Mutations in a minibinder against a DUF427 domain-containing protein

The target is a DUF427 domain-containing protein from Aurantimonadaceae: MSQTPAIRIEPEPRAVQILFHDAVIGSTKRALKLIEGSREPVYYIPREDVEMAFFQDSDRTTTCPHKGEARYWSISAEGYAAENAVWSYEQPKEAARAIAGHLAFYPDKVRIAVAEDR

The starting binder has 71 residues: DNLASAKALLKALKFNPKRARIRFEVYIDIYKSEGASKRLIEDLKAIKKAADEAGSVQELIRLLEEYIKAQ

The two are predicted to dock like this:
């Protein structure tokens, strides 16, 4: 009965920037913030706000019972590479429908900056 | 420093000019959040306003280039 974690998807109107070394791979004010139970939030960036040219296709996939199947990319830029650093749920399940067409990034493989109110 | 920040922004705009407007906006917000000088932020906002009034990404890039040269 409680095997489905609570998923909340909220708009993030603050600017979000994704950097891989000196390469800007994403810039948006239309991110989604996915919150799953008590886990750290994950930012999902619209595909049109991501520089797909830096990405290499990967054969890795994973399956989340609640979000569906994720596909992966690696990043290659600035003489560096990071394997399987990017994922997307291209046909997400109903609870995660809003993240269709969005990409997410591992925070230990890229730099994710969110403009804080100060 | 302010000059390095402006040069990084210029490089990003030239890499993908069709996204230049959103990148400029995001850079301003990120730099402000990271404590960039008030003068830099005001100067960048003025450049964006002038380029928006001209309706041209090329004008955005040109004005930023001139700003960097003047530093």

All structures and outcomes here are computed rather than measured, with each effect judged by comparing predicted interfaces.

The first step is Glu25→Gln, in the binder's second helix, and it gives a poorer predicted binder than the starting design, which serves as the reference until a variant beats it. Glu25 forms a salt bridge with Lys29 on a target loop, whereas the glutamine only grazes that lysine. The two side chains are nearly the same size, so the missing negative charge is the likely cause.

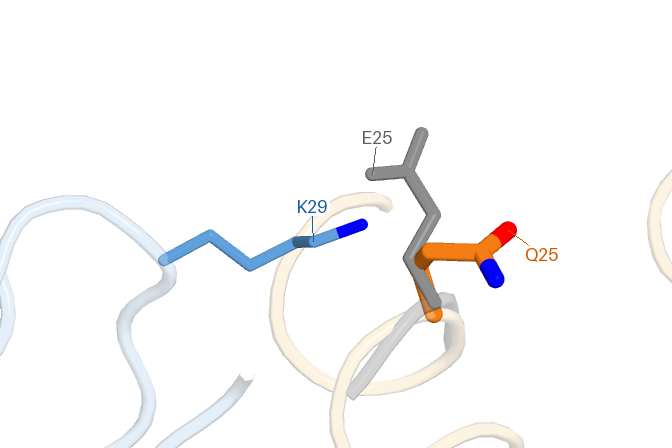
Glu25→Gln beside target Lys29, with the old side chain gray, the new one orange and the target in blue. Throughout, dashed lines are the polar contacts of just the one model drawn; only those that persist from model to model count as bonds in the text.

With Glu25→Pro, computed binding also goes down. The salt bridge to target Lys29 is lost again, and nearby contacts shift: binder Asp29 leaves target Ala15, while binder Arg23, Val26 and Ile30 pick up target Ser27, Lys29 and Ala15, respectively. These gains evidently do not compensate. Proline lacks the backbone amide hydrogen, so it may strain the helix as well.

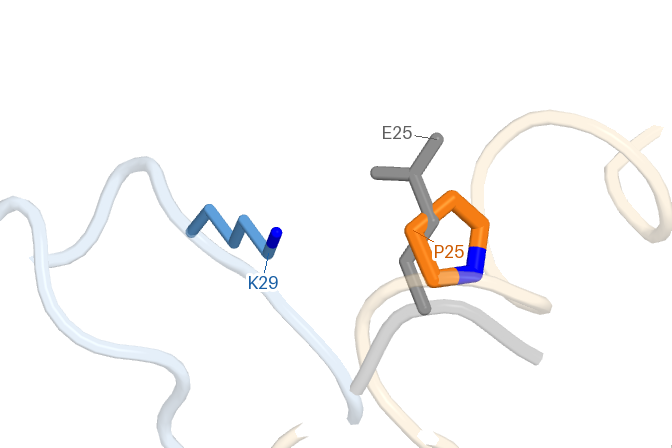
Glu25→Pro beside target Lys29.

Arg19→Asn, in the loop between the binder's first two helices, is predicted to bind more weakly. The arginine lies against target Glu48 and hydrogen-bonds to its backbone, but the asparagine hardly reaches it. Binder Phe15 and Arg23 also lose their packing against target Glu51. A long, positive side chain probably suits this acidic loop better than a short, neutral one.

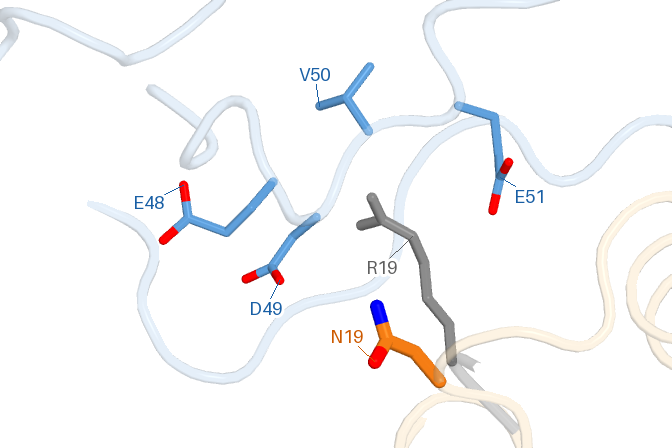
Arg19→Asn with target Glu48, Asp49, Val50 and Glu51.

Next comes Ile30→Thr, in the second helix, and the modelled interface deteriorates sharply. The isoleucine rests on a patch made by target Gln17, Ala113, Val114 and Ala115. With threonine the binder cannot be placed reliably, so there are no new contacts to read. Threonine keeps the branched shape but is smaller and polar, which suggests that this patch needs hydrophobic bulk.

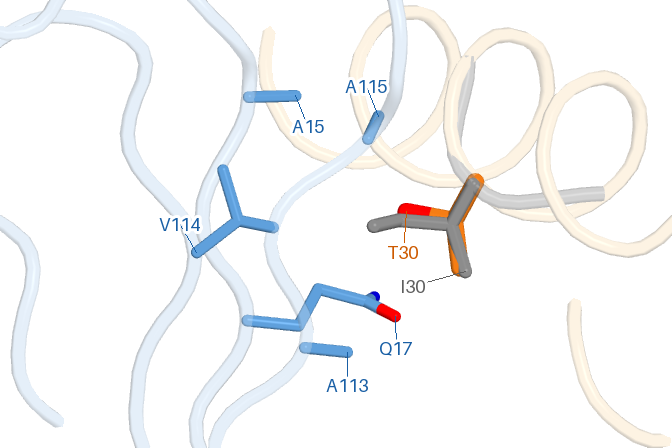
Ile30→Thr with target Ala15, Gln17, Ala113, Val114 and Ala115.

The pair Glu25→Tyr/Val26→Leu makes a far poorer predicted binder. In the reference, Glu25 pairs with target Lys29, and Val26 fits against target Ala15, Ser27 and Thr28. The variant has no dependable docked arrangement. Tyrosine removes the charge and leucine may be too long for the valine's site, but their shares of the loss cannot be separated.

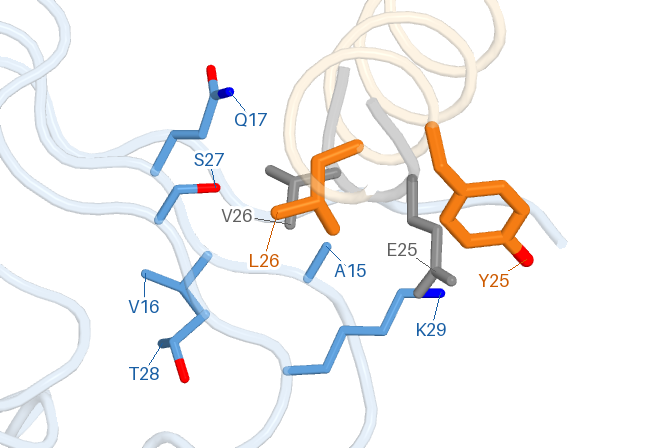
Glu25→Tyr/Val26→Leu near target Ala15, Ser27, Thr28 and Lys29.

Further along that helix, Ser33→Arg sends computed binding steeply down. The serine sits against target Ala115 and hydrogen-bonds to the backbone of Glu116. An arginine might look attractive near a glutamate, but the prediction no longer settles on a trustworthy complex. Possibly the long side chain cannot fit where serine approaches the target's main chain so closely.

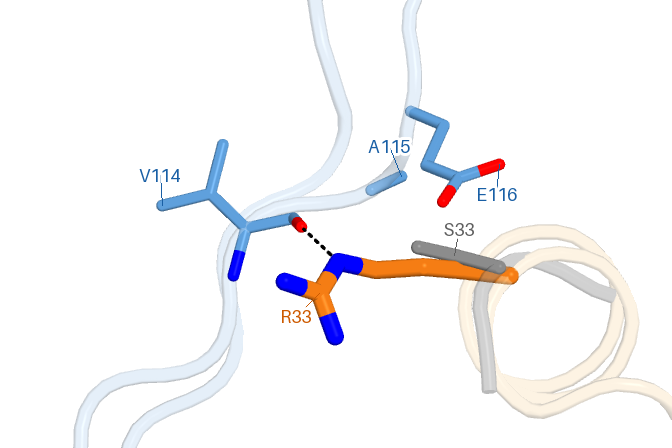
Ser33→Arg with target Val114, Ala115 and Glu116.

In the first helix, Ala8→Ile gives a better predicted binder and becomes the reference. The alanine has no consistent contact with the target, while the isoleucine reaches Asp22 on a target loop and packs against it. Elsewhere, binder Val26 gains target Gln17 and binder Ile30 gains target Ala15, although binder Tyr27 comes off target Val24. The benefit plausibly comes from the added surface together with a small resettling of the second helix.

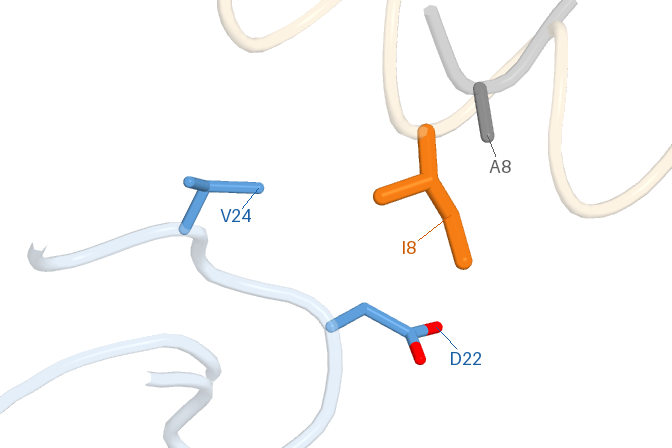
Ala8→Ile with target Asp22 and Val24.

On that background, Ala12→Leu/Val26→Ala is predicted to bind much more weakly. In the reference, Ala12 lies against target Val24, and Val26 is nestled among target Ala15, Gln17, Ser27 and Thr28. The variant's placement is too uncertain to interpret. Leucine could crowd the first site and alanine could leave a hollow at the second, and either or both may be responsible.

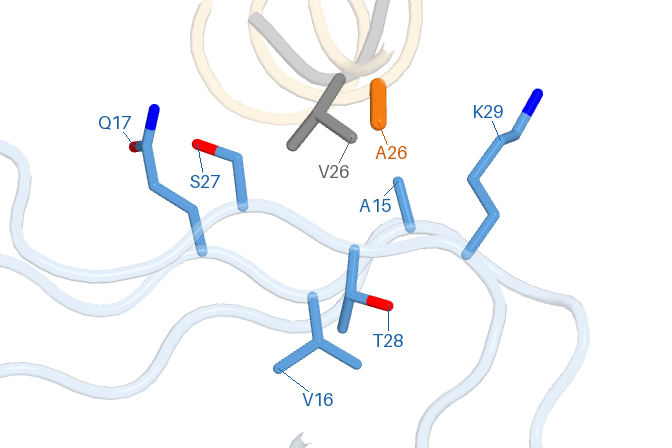
Val26→Ala, with the variant laid onto the reference pose, near target Ala15, Gln17, Ser27 and Thr28.

With Phe15→Ala/Ile22→Tyr, the modelled interface deteriorates badly. Binder Phe15 covers target Glu51, Ala53 and Phe54, and alanine gives all of that up. Tyr22 does more than the marginal isoleucine it replaces, hydrogen-bonding to target Thr28, Asp49 and the backbone of Lys29. Among other shifts, binder Arg19 gains a salt bridge with target Asp49 but comes close to the like-charged target Arg30, and binder Val26 loses target Ala15 and Gln17. The new polar contacts seem not to repay the lost packing, though neither mutation is tested alone.

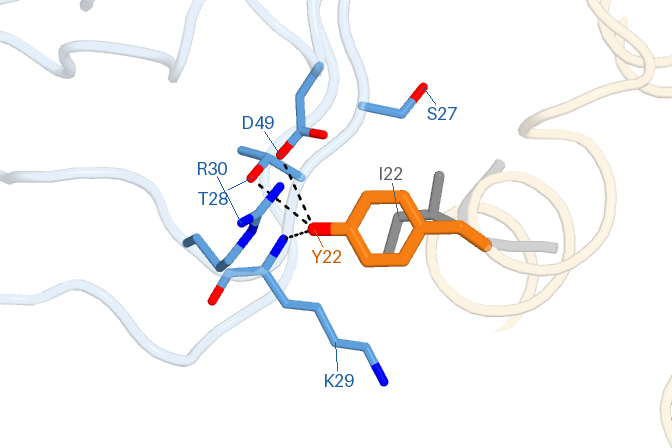
Ile22→Tyr with target Ser27, Thr28, Lys29, Arg30 and Asp49.

Arg19→Asn/Ser33→Tyr is a much poorer predicted binder. Asn19 keeps the hydrogen bond to the backbone of target Glu48, but loses the arginine's packing there and its salt bridge with target Glu51. Tyr33 spreads over target Val114, Ala115 and Glu116 without the serine's hydrogen bond to the Glu116 backbone. Asparagine was already unfavorable in the starting design, so it probably explains some of the drop, and the tyrosine may add to it.

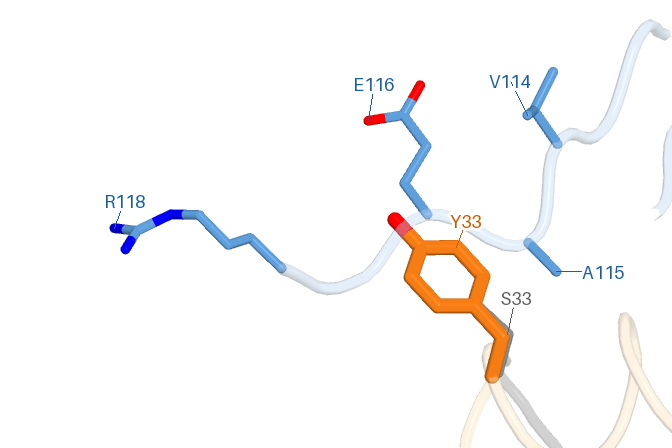
Ser33→Tyr with target Val114, Ala115, Glu116 and Arg118.

The next step combines Arg19→Lys/Leu40→Phe, and computed binding goes up, so both are carried forward. Lysine keeps the hydrogen bond to the backbone of target Glu48 and forms its salt bridge with target Asp49 instead of Glu51. Position 40, in the binder's third helix, makes no lasting contact with the target as either leucine or phenylalanine. This step alone cannot tell us which mutation matters.

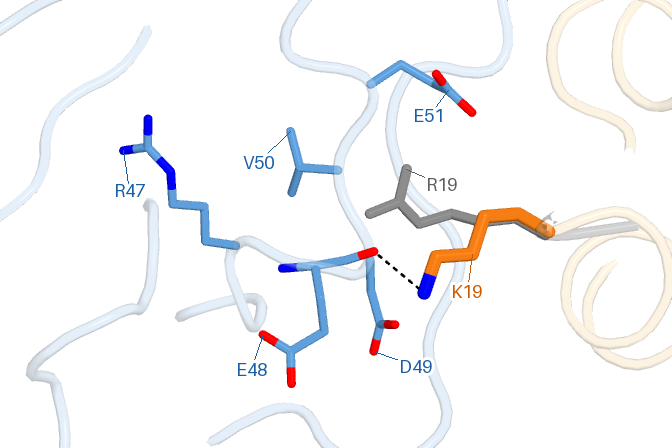
Arg19→Lys with the target stretch from Arg47 to Glu51.

The reversal Lys19→Arg leaves computed binding about the same, and the reference keeps its lysine. Arginine holds the same backbone hydrogen bond to target Glu48, trading the salt bridge with target Asp49 for packing on Glu48. Either long, basic residue seems to serve, which points to Phe40 as the source of the previous gain. The contacts do not explain that effect, though it might act through the binder's own fold.

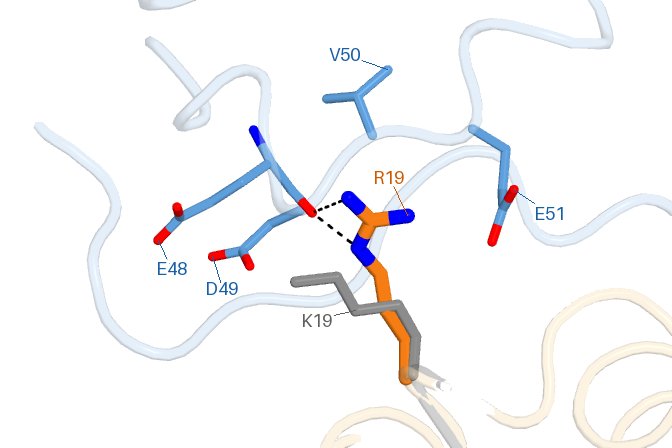
Lys19→Arg with target Glu48, Asp49, Val50 and Glu51.

Arg23→Asn/Glu25→Gln, both in the second helix, is predicted to bind far more weakly. Arg23 lies across target Ser27 and Glu51 and forms a salt bridge with the latter, whereas asparagine manages only a hydrogen bond to Ser27. Gln25 lets go of target Lys29, and binder Asp29 slips off target Ala15. Removing both charge pairs is the likely cause, in keeping with the earlier loss from Gln25 alone.

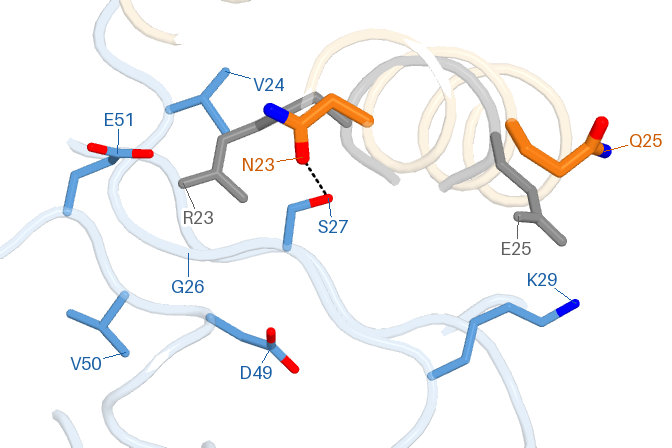
Arg23→Asn/Glu25→Gln near target Val24, Ser27, Lys29 and Glu51.

For Ala12→Leu/Asn16→His, computed binding goes down a long way. The contacts offer little explanation: Leu12 still meets target Val24, and His16, in the binder's loop, packs against and hydrogen-bonds to target Glu51 as the asparagine does. Both variants containing Leu12 have now fared badly, hinting that space beside target Val24 is tight, but each carries a second mutation that could be to blame.

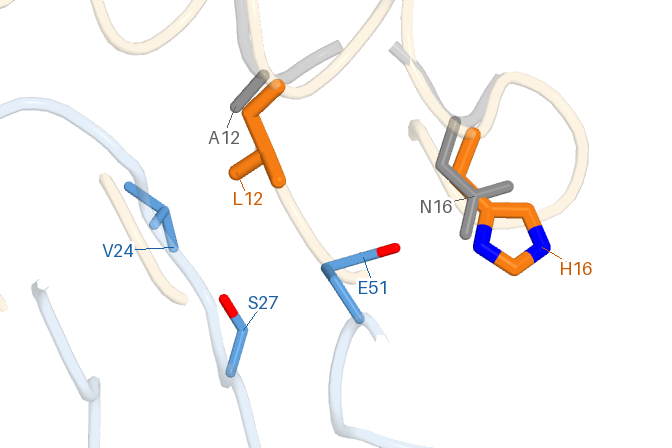
Ala12→Leu/Asn16→His with target Val24, Ser27 and Glu51.

With Tyr27→Ala, in the second helix, the modelled interface improves, and this variant becomes the reference. The tyrosine lost its packing on target Val24 when Ile8 came in, and by now only brushes target Gln17, as does the alanine. No new contact accounts for the gain. Perhaps removing a large, underused ring lets the neighboring side chains settle more comfortably.

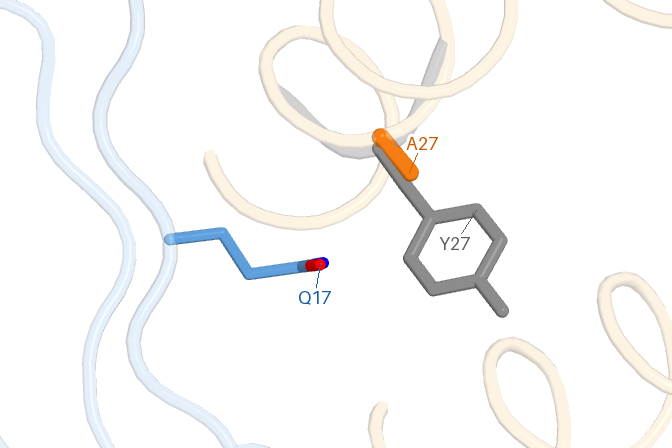
Tyr27→Ala beside target Gln17.

Asp1→Ser/Lys48→Leu is predicted to bind about as well as the reference and is not kept. Position 1 is at the binder's amino terminus and position 48 is in its third helix. Neither engages the target before or after mutation, which fits the lack of effect.

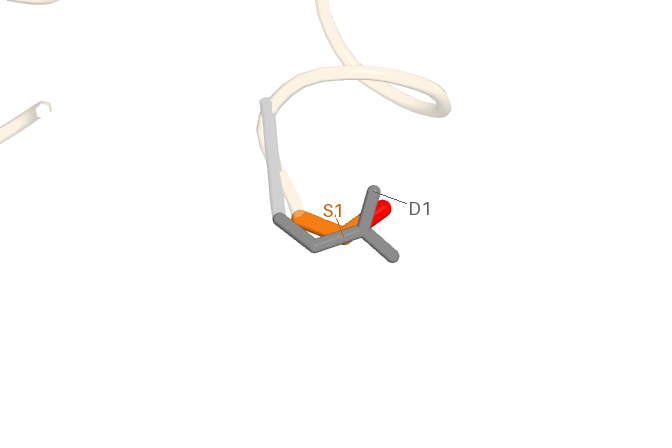
Asp1→Ser, with no target residue near enough to be drawn.

Ile30→Leu yields a poorer predicted binder. Leucine still covers target Gln17, Ala113, Val114 and Ala115, but loses the isoleucine's contact with target Ala15. The two side chains have the same size and differ in where they branch. Taken with the much larger loss for threonine, this suggests that the site responds to shape as well as to hydrophobic bulk.

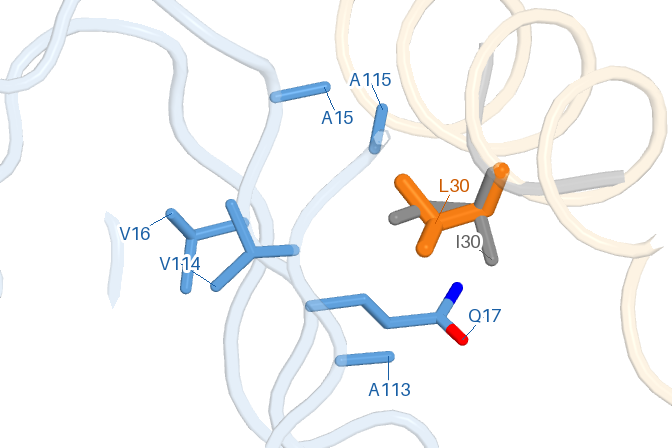
Ile30→Leu with target Ala15, Gln17, Ala113, Val114 and Ala115.

With Phe15→Ile/Val26→Glu, computed binding is essentially unchanged, and the reference stands. Ile15 holds on to target Phe54 but not Glu51 or Ala53. Glu26 gives up target Gln17, keeps Ala15, Ser27 and Thr28, and adds packing on Lys29 and a hydrogen bond to Ser27. Meanwhile binder Glu25 loses its salt bridge with target Lys29, and binder Arg23 exchanges packing on target Glu51 for a hydrogen bond to the backbone of target Asp49. Gains and losses may cancel, with Glu26 partly standing in for Glu25.

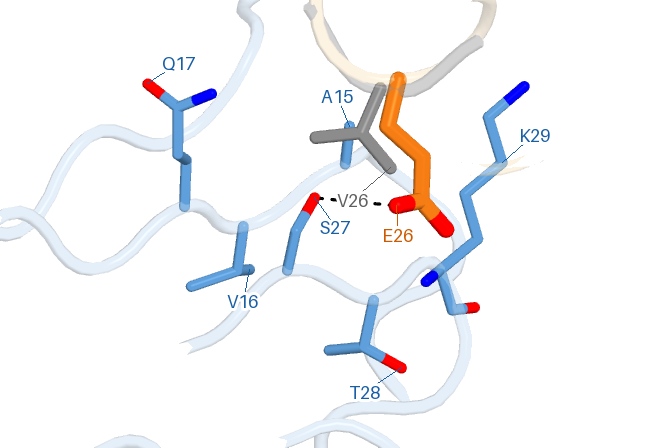
Val26→Glu with target Ala15, Gln17, Ser27, Thr28 and Lys29.

The best design overall carries Ala8→Ile/Arg19→Lys/Tyr27→Ala/Leu40→Phe. It is a far better predicted binder than the start, and its interface is modelled with confidence.

Its sequence is: DNLASAKILLKALKFNPKKARIRFEVAIDIYKSEGASKRFIEDLKAIKKAADEAGSVQELIRLLEEYIKAQ

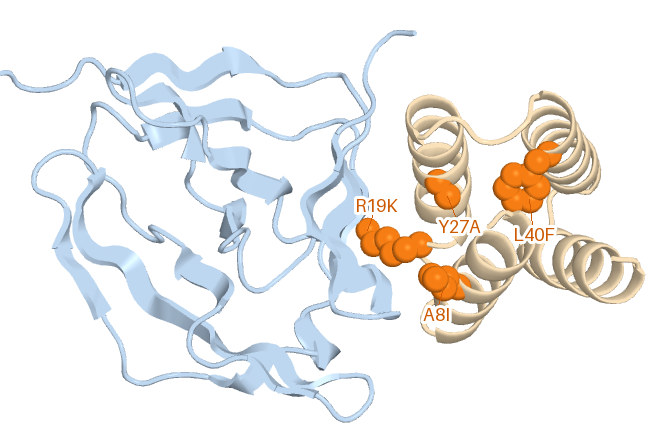
The whole final complex, with the target pale blue, the binder pale orange and the side chains that differ from the start as orange spheres.

Against this target, the predictions favor a second helix that lays closely fitted side chains on the target's strands and adjoining loops. Binder position 30 does best as isoleucine, against target Ala15, Gln17 and Ala113 to Ala115. Valine suits position 26, beside target Ser27 and Thr28, although glutamate is tolerated in company with Ile15. On the first helix, the favored design has Ile8 reaching target Desp-free-loop residue Asp22, a small Ala12 against target Val24, and a sizeable hydrophobic residue at 15 on target Phe54.

Around that packing, the predictions favor complementary charge and hydrogen bonds. Lysine or arginine at binder position 19, together with Arg23 and Asn16, faces the target's acidic loop from Glu48 to Glu51. Binder Glu25 and Asp29 pair with target Lys29, binder Lys11 pairs with target Glu78, and binder Ser33 bonds to the backbone of target Glu116. Alanine at 27 and, by inference, phenylalanine at 40 help for reasons the contacts do not show.

The predictions argue against threonine or leucine at 30, short neutral residues facing the acidic loop, removing the charge at 25 without a replacement, and large side chains at 33. Enlarging Ala12, or trimming Phe15 or Val26 to alanine, also looks unfavorable, though that evidence comes only from paired mutations.